# Design review: a minibinder against a YpiF family protein

The target was a YpiF family protein from Domibacillus.

Target sequence: MNWNGKDAALVEQQKNYIDTVLIPLVPLDFGTEFRQSAEQYEFIGLLADFLERQFKGRVVVTPPYAYVSEMAGNAALWSERARSAAFKHVFFLTADSMWRTRENELGGSVILVPSVPLGDMEESVKHSLISHQAKQLIQTVVEKWQDNIE

Starting binder sequence: SREELIEIGIKVQKRELKKAVEKGKITEEEAKEMLEHLIMILKDDDFFNAIAYGDFVGAEESFEQRVKNWVLILLAPRKKRQ

Backbone model:
Amino acid sequence: MNWNGKDAALVEQQKNYIDTVLIPLVPLDFGTEFRQSAEQYEFIGLLADFLERQFKGRVVVTPPYAYVSEMAGNAALWSERARSAAFKHVFFLTADSMWRTRENELGGSVILVPSVPLGDMEESVKHSLISHQAKQLIQTVVEKWQDNIE
Amino acid sequence: SREELIEIGIKVQKRELKKAVEKGKITEEEAKEMLEHLIMILKDDDFFNAIAYGDFVGAEESFEQRVKNWVLILLAPRKKRQ
Repeated sequence: MNWNGKDAALVEQQKNYIDTVLIPLVPLDFGTEFRQSAEQYEFIGLLADFLERQFKGRVVVTPPYAYVSEMAGNAALWSERARSAAFKHVFFLTADSMWRTRENELGGSVILVPSVPLGDMEESVKHSLISHQAKQLIQTVVEKWQDNIE
Repeated sequence: SREELIEIGIKVQKRELKKAVEKGKITEEEAKEMLEHLIMILKDDDFFNAIAYGDFVGAEESFEQRVKNWVLILLAPRKKRQ
């Protein structure tokens, strides 16, 4: 389910089945890590869009939470609000390896994926790579649903 | 045609939900409610075009297999009835 008016109407009607929020989690750097932050944004955005299609009917994909370094922990406010709205599962999709040790701050499960620079690839190569990564992540999401049995 | 593929997709949805009822994963009533939800999603133009022709996992498999896999993913563990 995408974050738009059409899908939101369906989410409100089908809360029993649409029980999961997926939050893309990306850094913003205007300095020495500018390129790396832009590459993560592009990769995670394309990956989240592909995953939305695979999980349509159960998962809402939010806009990305984009953070400068001191504001990274504020992503926990998004998970808090999603849980208060009765979403049962909150997943964060990120390529930023700092979250490997900071998952406990977020109040949701982290899905960490190594970033791939896509900028110069042909569209068919991008689609193949995103599809391949998404196959792995589908299994990861299913496992996290099992771990969060209520 | 679109209509033919939707009919095939609904047959697959019904079959997988019936199996889930037989295995005790969901009730008959839950299966009926879930079927209505799944049909509505399958008929969405953007989703239908993705699963039938486009960017969907299992592109090398049949349409029936993609619908089956999609239903099984959405049936992954939920609130238990016990």

All structures and changes in binding described here came from prediction, and none from measurement.

## The end of binder helix 4 and the tail

P77E left predicted binding unchanged, so the starting design remained the template, the best design so far and the base for new edits. Binder Pro77 lay against target Gln146 and Ile149, with its backbone hydrogen-bonded to target Arg58. Glutamate kept the packing and reached target Trp145, but lost that bond. Elsewhere, binder Asp55 lost its salt bridge to target Arg53, also at no evident cost.

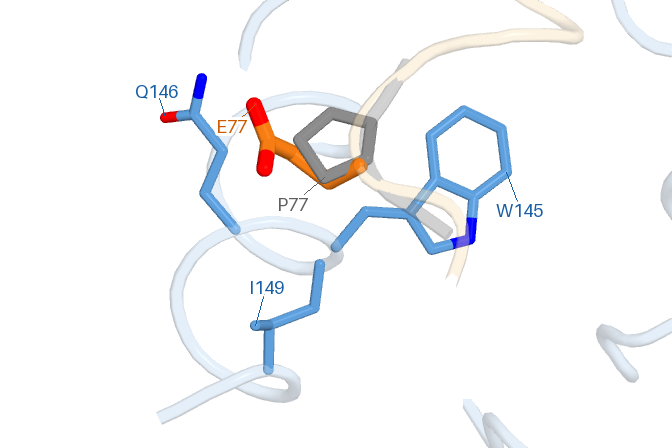
P77E, with the old side chain in gray, the new one in orange, and target Trp145, Gln146 and Ile149 in blue. Here and below, any dashes link polar atoms that lie close in one sampled model; the text follows the consensus of the predictions, so the two can differ.

The I73A+A76K mutant underperformed in silico and was dropped. Binder Ile73 had spanned target Phe55 and Ile138, whereas alanine reached only Phe55. Binder Lys76 met target Val142 instead of Trp145, and binder residues 76 and 77 both lost their backbone hydrogen bonds to target Arg58. Thinner hydrophobic packing and a displaced backbone are plausible causes, though neither edit was tested alone.

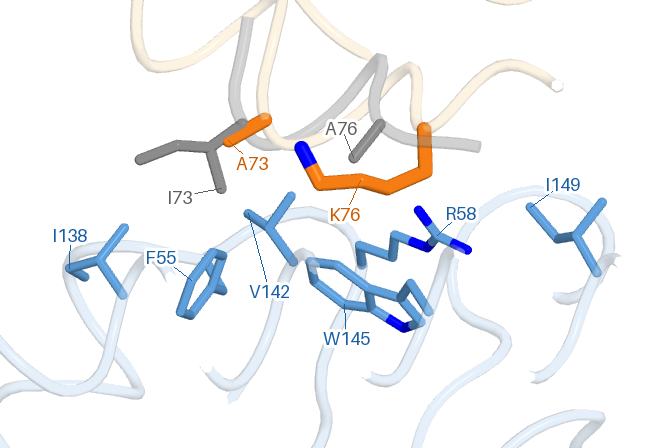
I73A+A76K, with target Phe55, Arg58, Ile138, Val142 and Trp145.

## The binder's central loop and helix 3

E60G was expected to reduce affinity and was not kept. Binder Glu60 had formed a salt bridge with target Lys135, while glycine made no lasting contact. Binder Asp55 also lost its bonds to target Arg53, and new contacts with target His127 and Lys88 did not compensate. Removing the charge and loosening the loop may both have contributed.

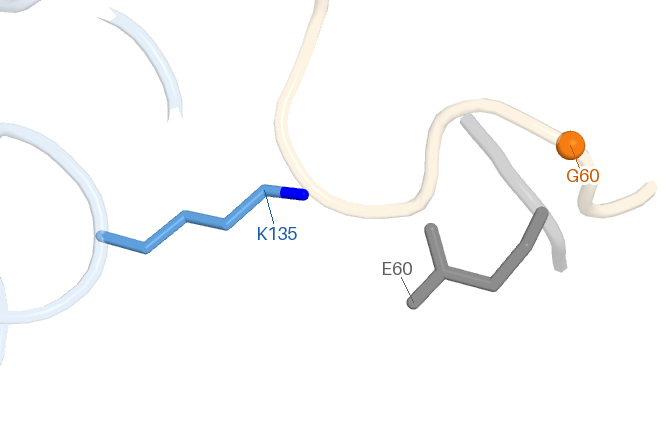
E60G beside target Lys135.

With D46G, predicted binding was essentially unchanged, and the template stayed. Binder Asp46, in helix 3, only grazed target Lys6, so there was probably little for glycine to lose in this design.

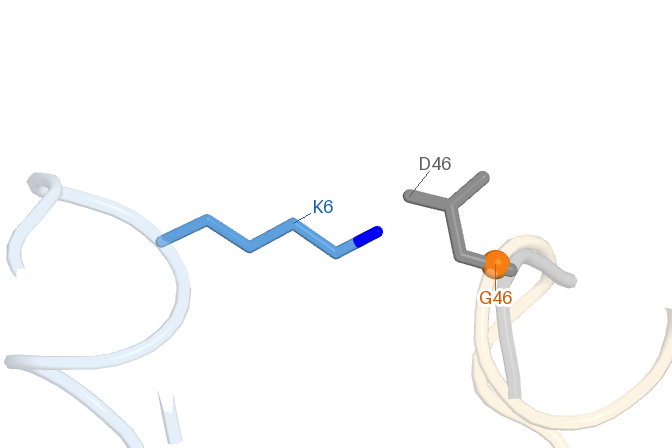
D46G beside target Lys6.

F47V reduced predicted binding and was set aside. Both phenylalanine and valine rested on target Lys56, and binder His37 even gained a hydrogen bond to target Gln14, so the contacts alone do not explain the result. The broad ring may cover the lysine's hydrocarbon stem better, or support helix 3 better than a short, branched side chain does.

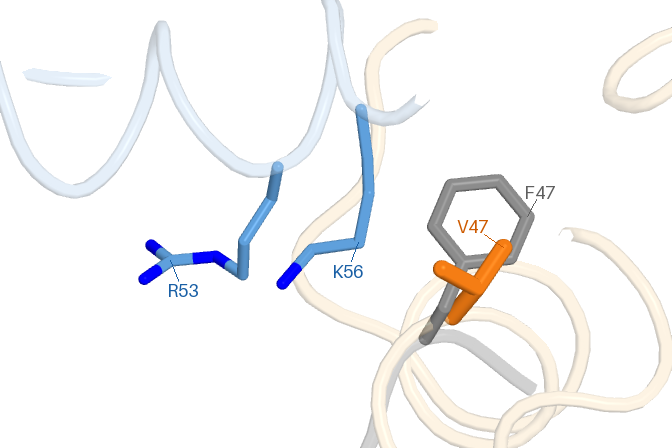
F47V, with target Arg53 and Lys56.

## The binder's tail and helices against the target's loops

K80W performed about as well as the template in silico and was not adopted. Binder Lys80, in the tail, had only brushed target Ile149. Tryptophan settled against target Tyr17 instead, while binder Leu74 slipped off target Phe55. The new aromatic contact brought no net benefit.

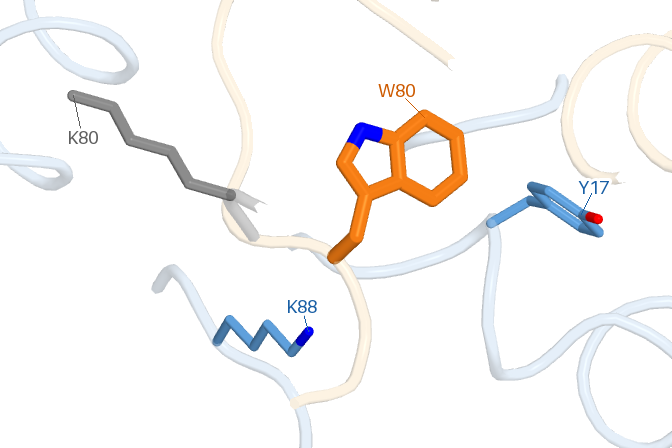
K80W, with the old binder overlaid on the new pose, and target Tyr17 and Lys88.

L74Q improved predicted binding, and this mutant became the template. Binder Leu74, in helix 4, had packed against target Phe55 and Gly57. Glutamine exchanged that packing for a hydrogen bond to the backbone of target Lys56, and the backbone of binder Ile73 gained one to target Arg58. This target loop exposes polar main-chain groups, which an amide can pair with and a leucine can only cover. That is the likely source of the gain.

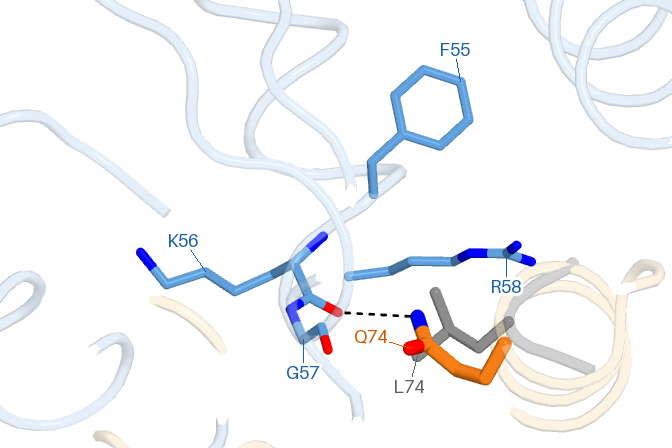
L74Q against target Phe55, Lys56, Gly57 and Arg58.

M34I+Q74L was expected to hurt binding, so the template kept Met34 and Gln74. Binder Ile34, in helix 2, lay on target Tyr17 as methionine had. Binder Leu74 touched target Gly57 and Arg58, but both hydrogen bonds that had arrived with glutamine disappeared, as did a salt bridge from binder Asp46 to target Lys6. Given the preceding mutant, the return to leucine probably explains the decline, leaving the effect of M34I unknown.

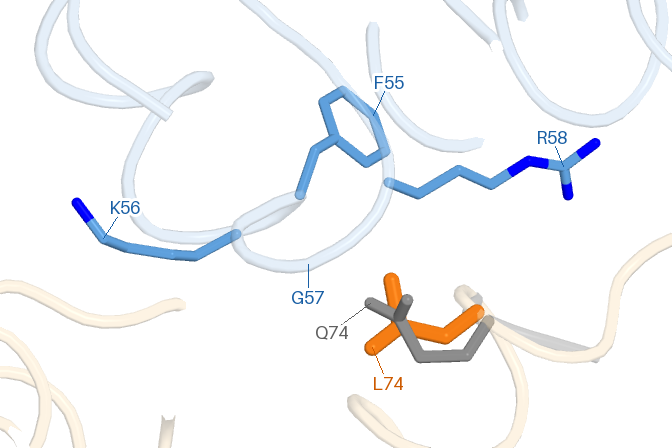
Q74L against target Phe55, Lys56, Gly57 and Arg58.

## The target patch around Phe50 and Ile138

Predicted binding fell with V57E+W70Y, and neither edit was retained. Binder Val57, in the central loop, sat among target Phe50, Gln54, Lys135 and Ile138. Glutamate kept the backbone hydrogen bond to Gln54 but stopped packing on Phe50 and Gln54. Binder Tyr70 preserved tryptophan's bond to the backbone of target Lys56 and added contact with Gln54, while binder Ile73 lost target Ile138. A carboxylate may be ill suited to this largely nonpolar patch, but W70Y could share the blame.

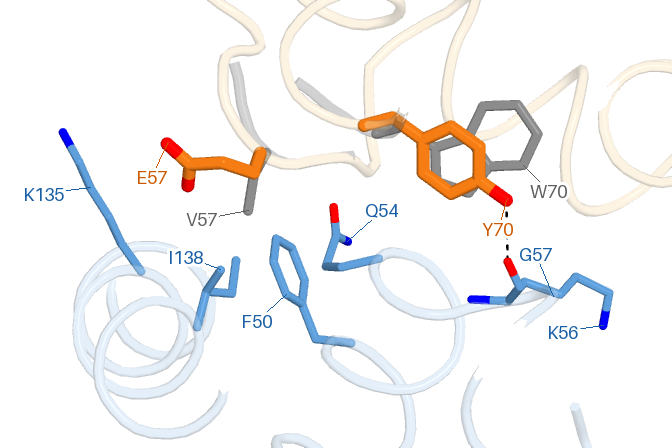
V57E+W70Y, with target Phe50, Gln54, Lys56, Lys135 and Ile138.

V57Y underperformed the template in silico and was discarded. Tyrosine likewise held the backbone bond to target Gln54 and touched Lys135 and Ile138, yet gave up packing on Phe50 and Gln54. Since an uncharged residue lost the same contacts as glutamate, shape appeared to matter here, with the ring perhaps too large to sit where valine had.

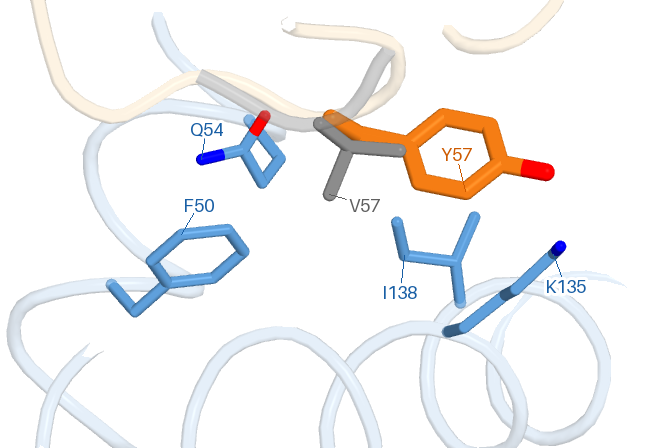
V57Y among target Phe50, Gln54, Lys135 and Ile138.

V57I made no appreciable difference to predicted binding, and Val57 stayed in the template. Isoleucine retained all of valine's contacts, including target Phe50, and added target Ala134. The patch seemed to accept a slightly larger branched aliphatic side chain without rewarding the extra carbon.

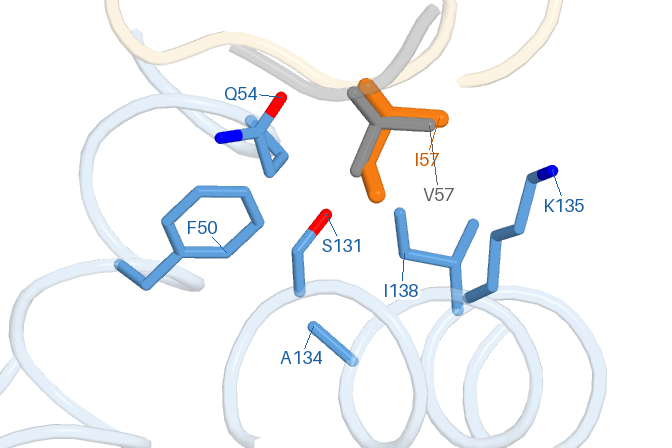
V57I among target Phe50, Gln54, Ala134, Lys135 and Ile138.

## From binder helix 2 to the central loop

E33D+F56M outperformed the template in silico and replaced it, carrying both edits forward alongside Gln74. Binder Glu33 had hydrogen-bonded to target Tyr17, which the shorter aspartate scarcely reached, but the backbone of binder Met34 now bonded to that tyrosine. Binder Met56 lay on target Arg53 and Gln54, as phenylalanine had, and neighbouring Val57 gained target Ala134. Binder Asp44 also came close to the like charge of target Asp7. A subtle reseating of the binder may explain the gain, which cannot be assigned to either edit.

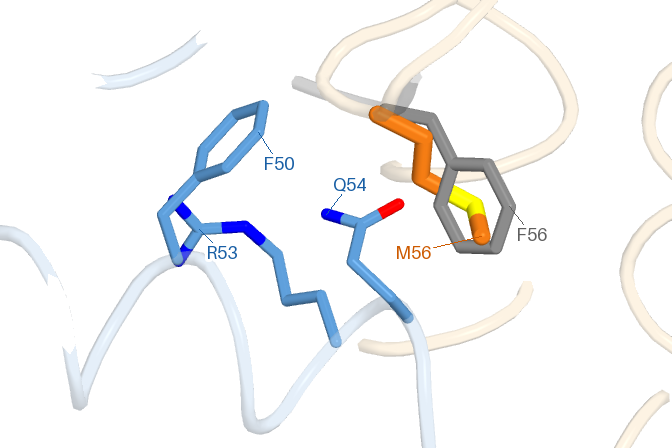
F56M, with target Phe50, Arg53 and Gln54.

F47D+D55Y greatly reduced predicted binding and was rejected. Binder Asp47 formed a salt bridge with target Lys56 but sat near the negative charge of target Asp7. Binder Asp55 had bonded to target Arg53 and His127, whereas tyrosine found no stable partner. Helix 2 suffered too, as binder His37 lost its bond to target Gln14 and binder Ile41 left target Met1 and Lys56. The damage could have come from either site or both.

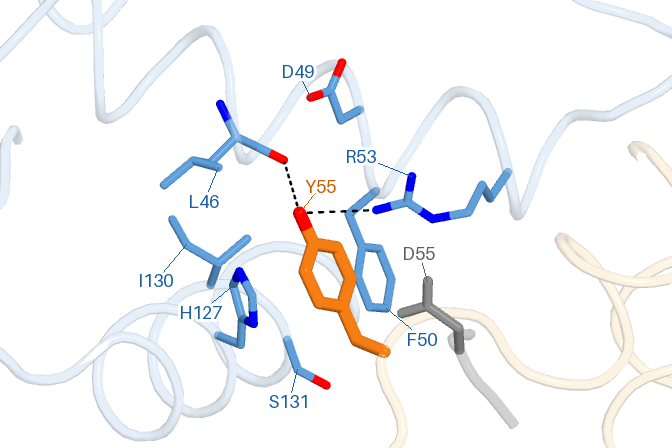
D55Y, with target Asp49, Phe50, Arg53 and His127.

H37M was expected neither to help nor to hurt, and the template kept histidine. Binder His37, in helix 2, hydrogen-bonded to target Gln14 and the backbone of target Gly57. Methionine lost both bonds and the contact with target Tyr17, but still packed among target Gln14, Ile18 and Gly57 and reached Leu10. Binder Glu30 and Asp33 meanwhile engaged target Tyr17, which may have offset the losses.

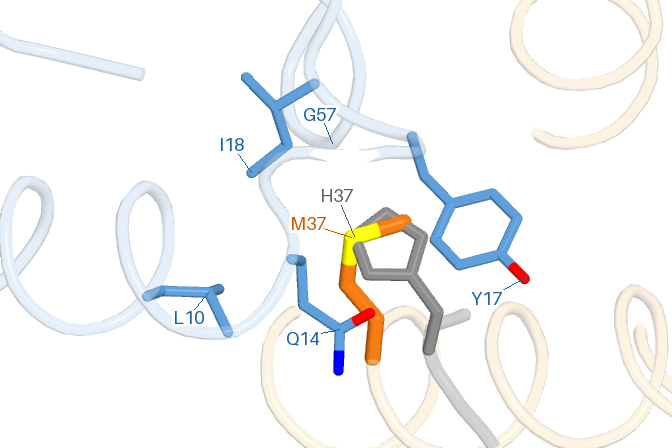
H37M among target Leu10, Gln14, Tyr17, Ile18 and Gly57.

The F47E+M56H mutant underperformed by a wide margin in silico and went no further. Binder Glu47 still touched target Lys56, without forming a salt bridge. Binder His56 traded packing on target Arg53 for hydrogen bonds to that residue's backbone and to target Gln54, while binder Asp55 lost its backbone bond to Arg53. These shifts hardly explain so large a drop. Both severe declines involved an acid at binder position 47, which casts suspicion on it, although each included a second edit.

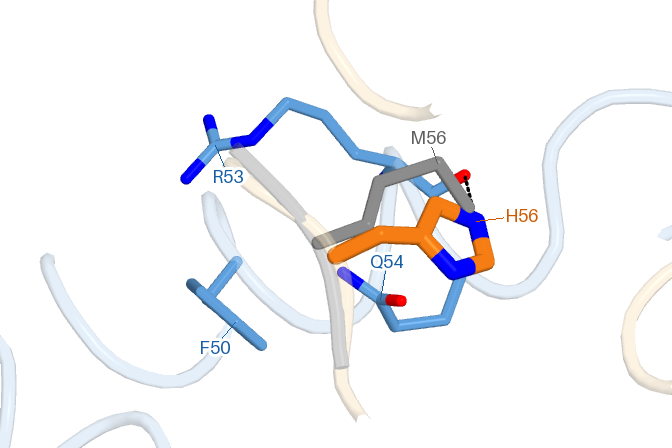
M56H, with target Phe50, Arg53 and Gln54.

V57H was expected to reduce affinity, so valine remained. Histidine kept the backbone bond to target Gln54 and contact with Lys135 and Ile138, but no longer packed on Phe50, Gln54 or Ala134. This echoed glutamate and tyrosine, suggesting that the patch needs the compact, nonpolar shape shared by valine and isoleucine.

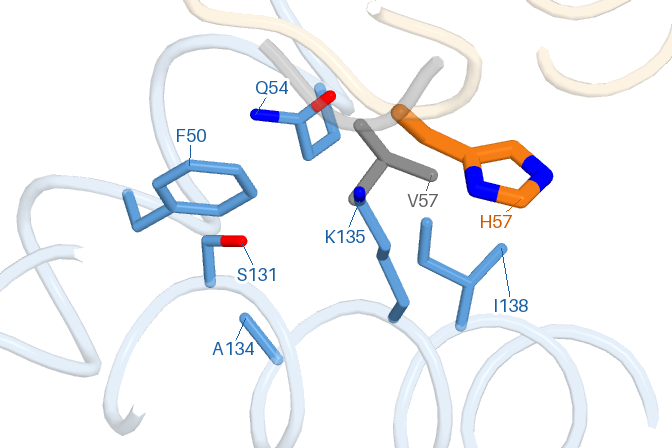
V57H among target Phe50, Gln54, Ala134, Lys135 and Ile138.

After I41T, predicted binding was about the same, and the template stood. Binder Ile41, in helix 2, touched target Met1, Lys56 and Gly57, while the smaller, more polar threonine reached only Lys56. The lost contacts apparently contributed little.

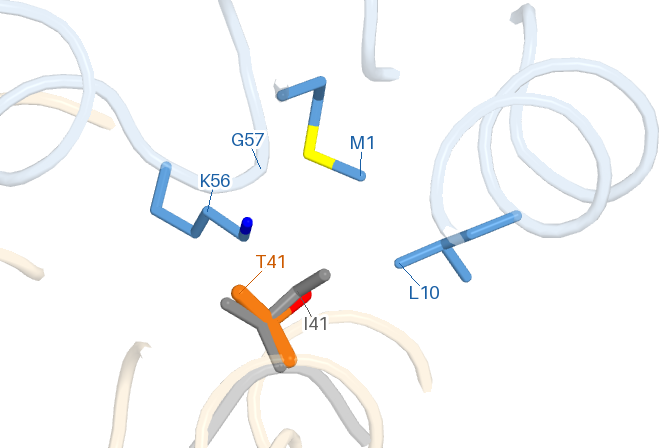
I41T, with target Met1, Leu10, Lys56 and Gly57.

## The interface as a whole

The best design overall was the starting binder with E33D+F56M+L74Q. Its predicted binding was greatly improved over the start, and its interface was modelled with confidence.

Final binder sequence: SREELIEIGIKVQKRELKKAVEKGKITEEEAKDMLEHLIMILKDDDFFNAIAYGDMVGAEESFEQRVKNWVLIQLAPRKKRQ

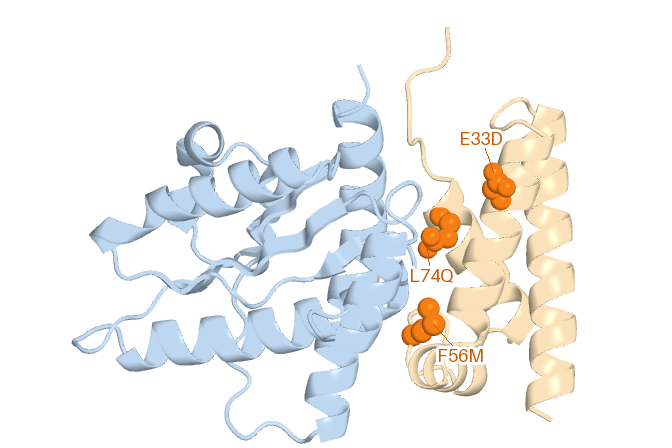
The whole final complex, with the target in pale blue, the binder in pale orange, and side chains that differ from the start as orange spheres.

The predictions favor a binder that hydrogen-bonds to the target loop from Lys56 to Arg58. Binder Gln74 and Trp70 paired with the backbone of target Lys56, and glutamine was preferred to leucine at 74. The backbones of binder Ile73, Ala76 and Pro77 held target Arg58, while Ile73 also covered target Phe55 and Ile138.

They also favor valine or isoleucine at binder position 57 against target Phe50, phenylalanine at binder position 47 over target Lys56, and glutamate at binder position 60, which first paired with target Lys135. Binder Asp33 and Met56 were supported only as a pair. Single edits at binder positions 37, 41, 46, 77 and 80 were tolerated without gain.

The edits to avoid, on these predictions, are rings at binder position 57, valine at 47 and glycine at 60. Acids at 47 or 57, tyrosine at 55, histidine at 56 and I73A+A76K are also suspect, though seen only in double mutants.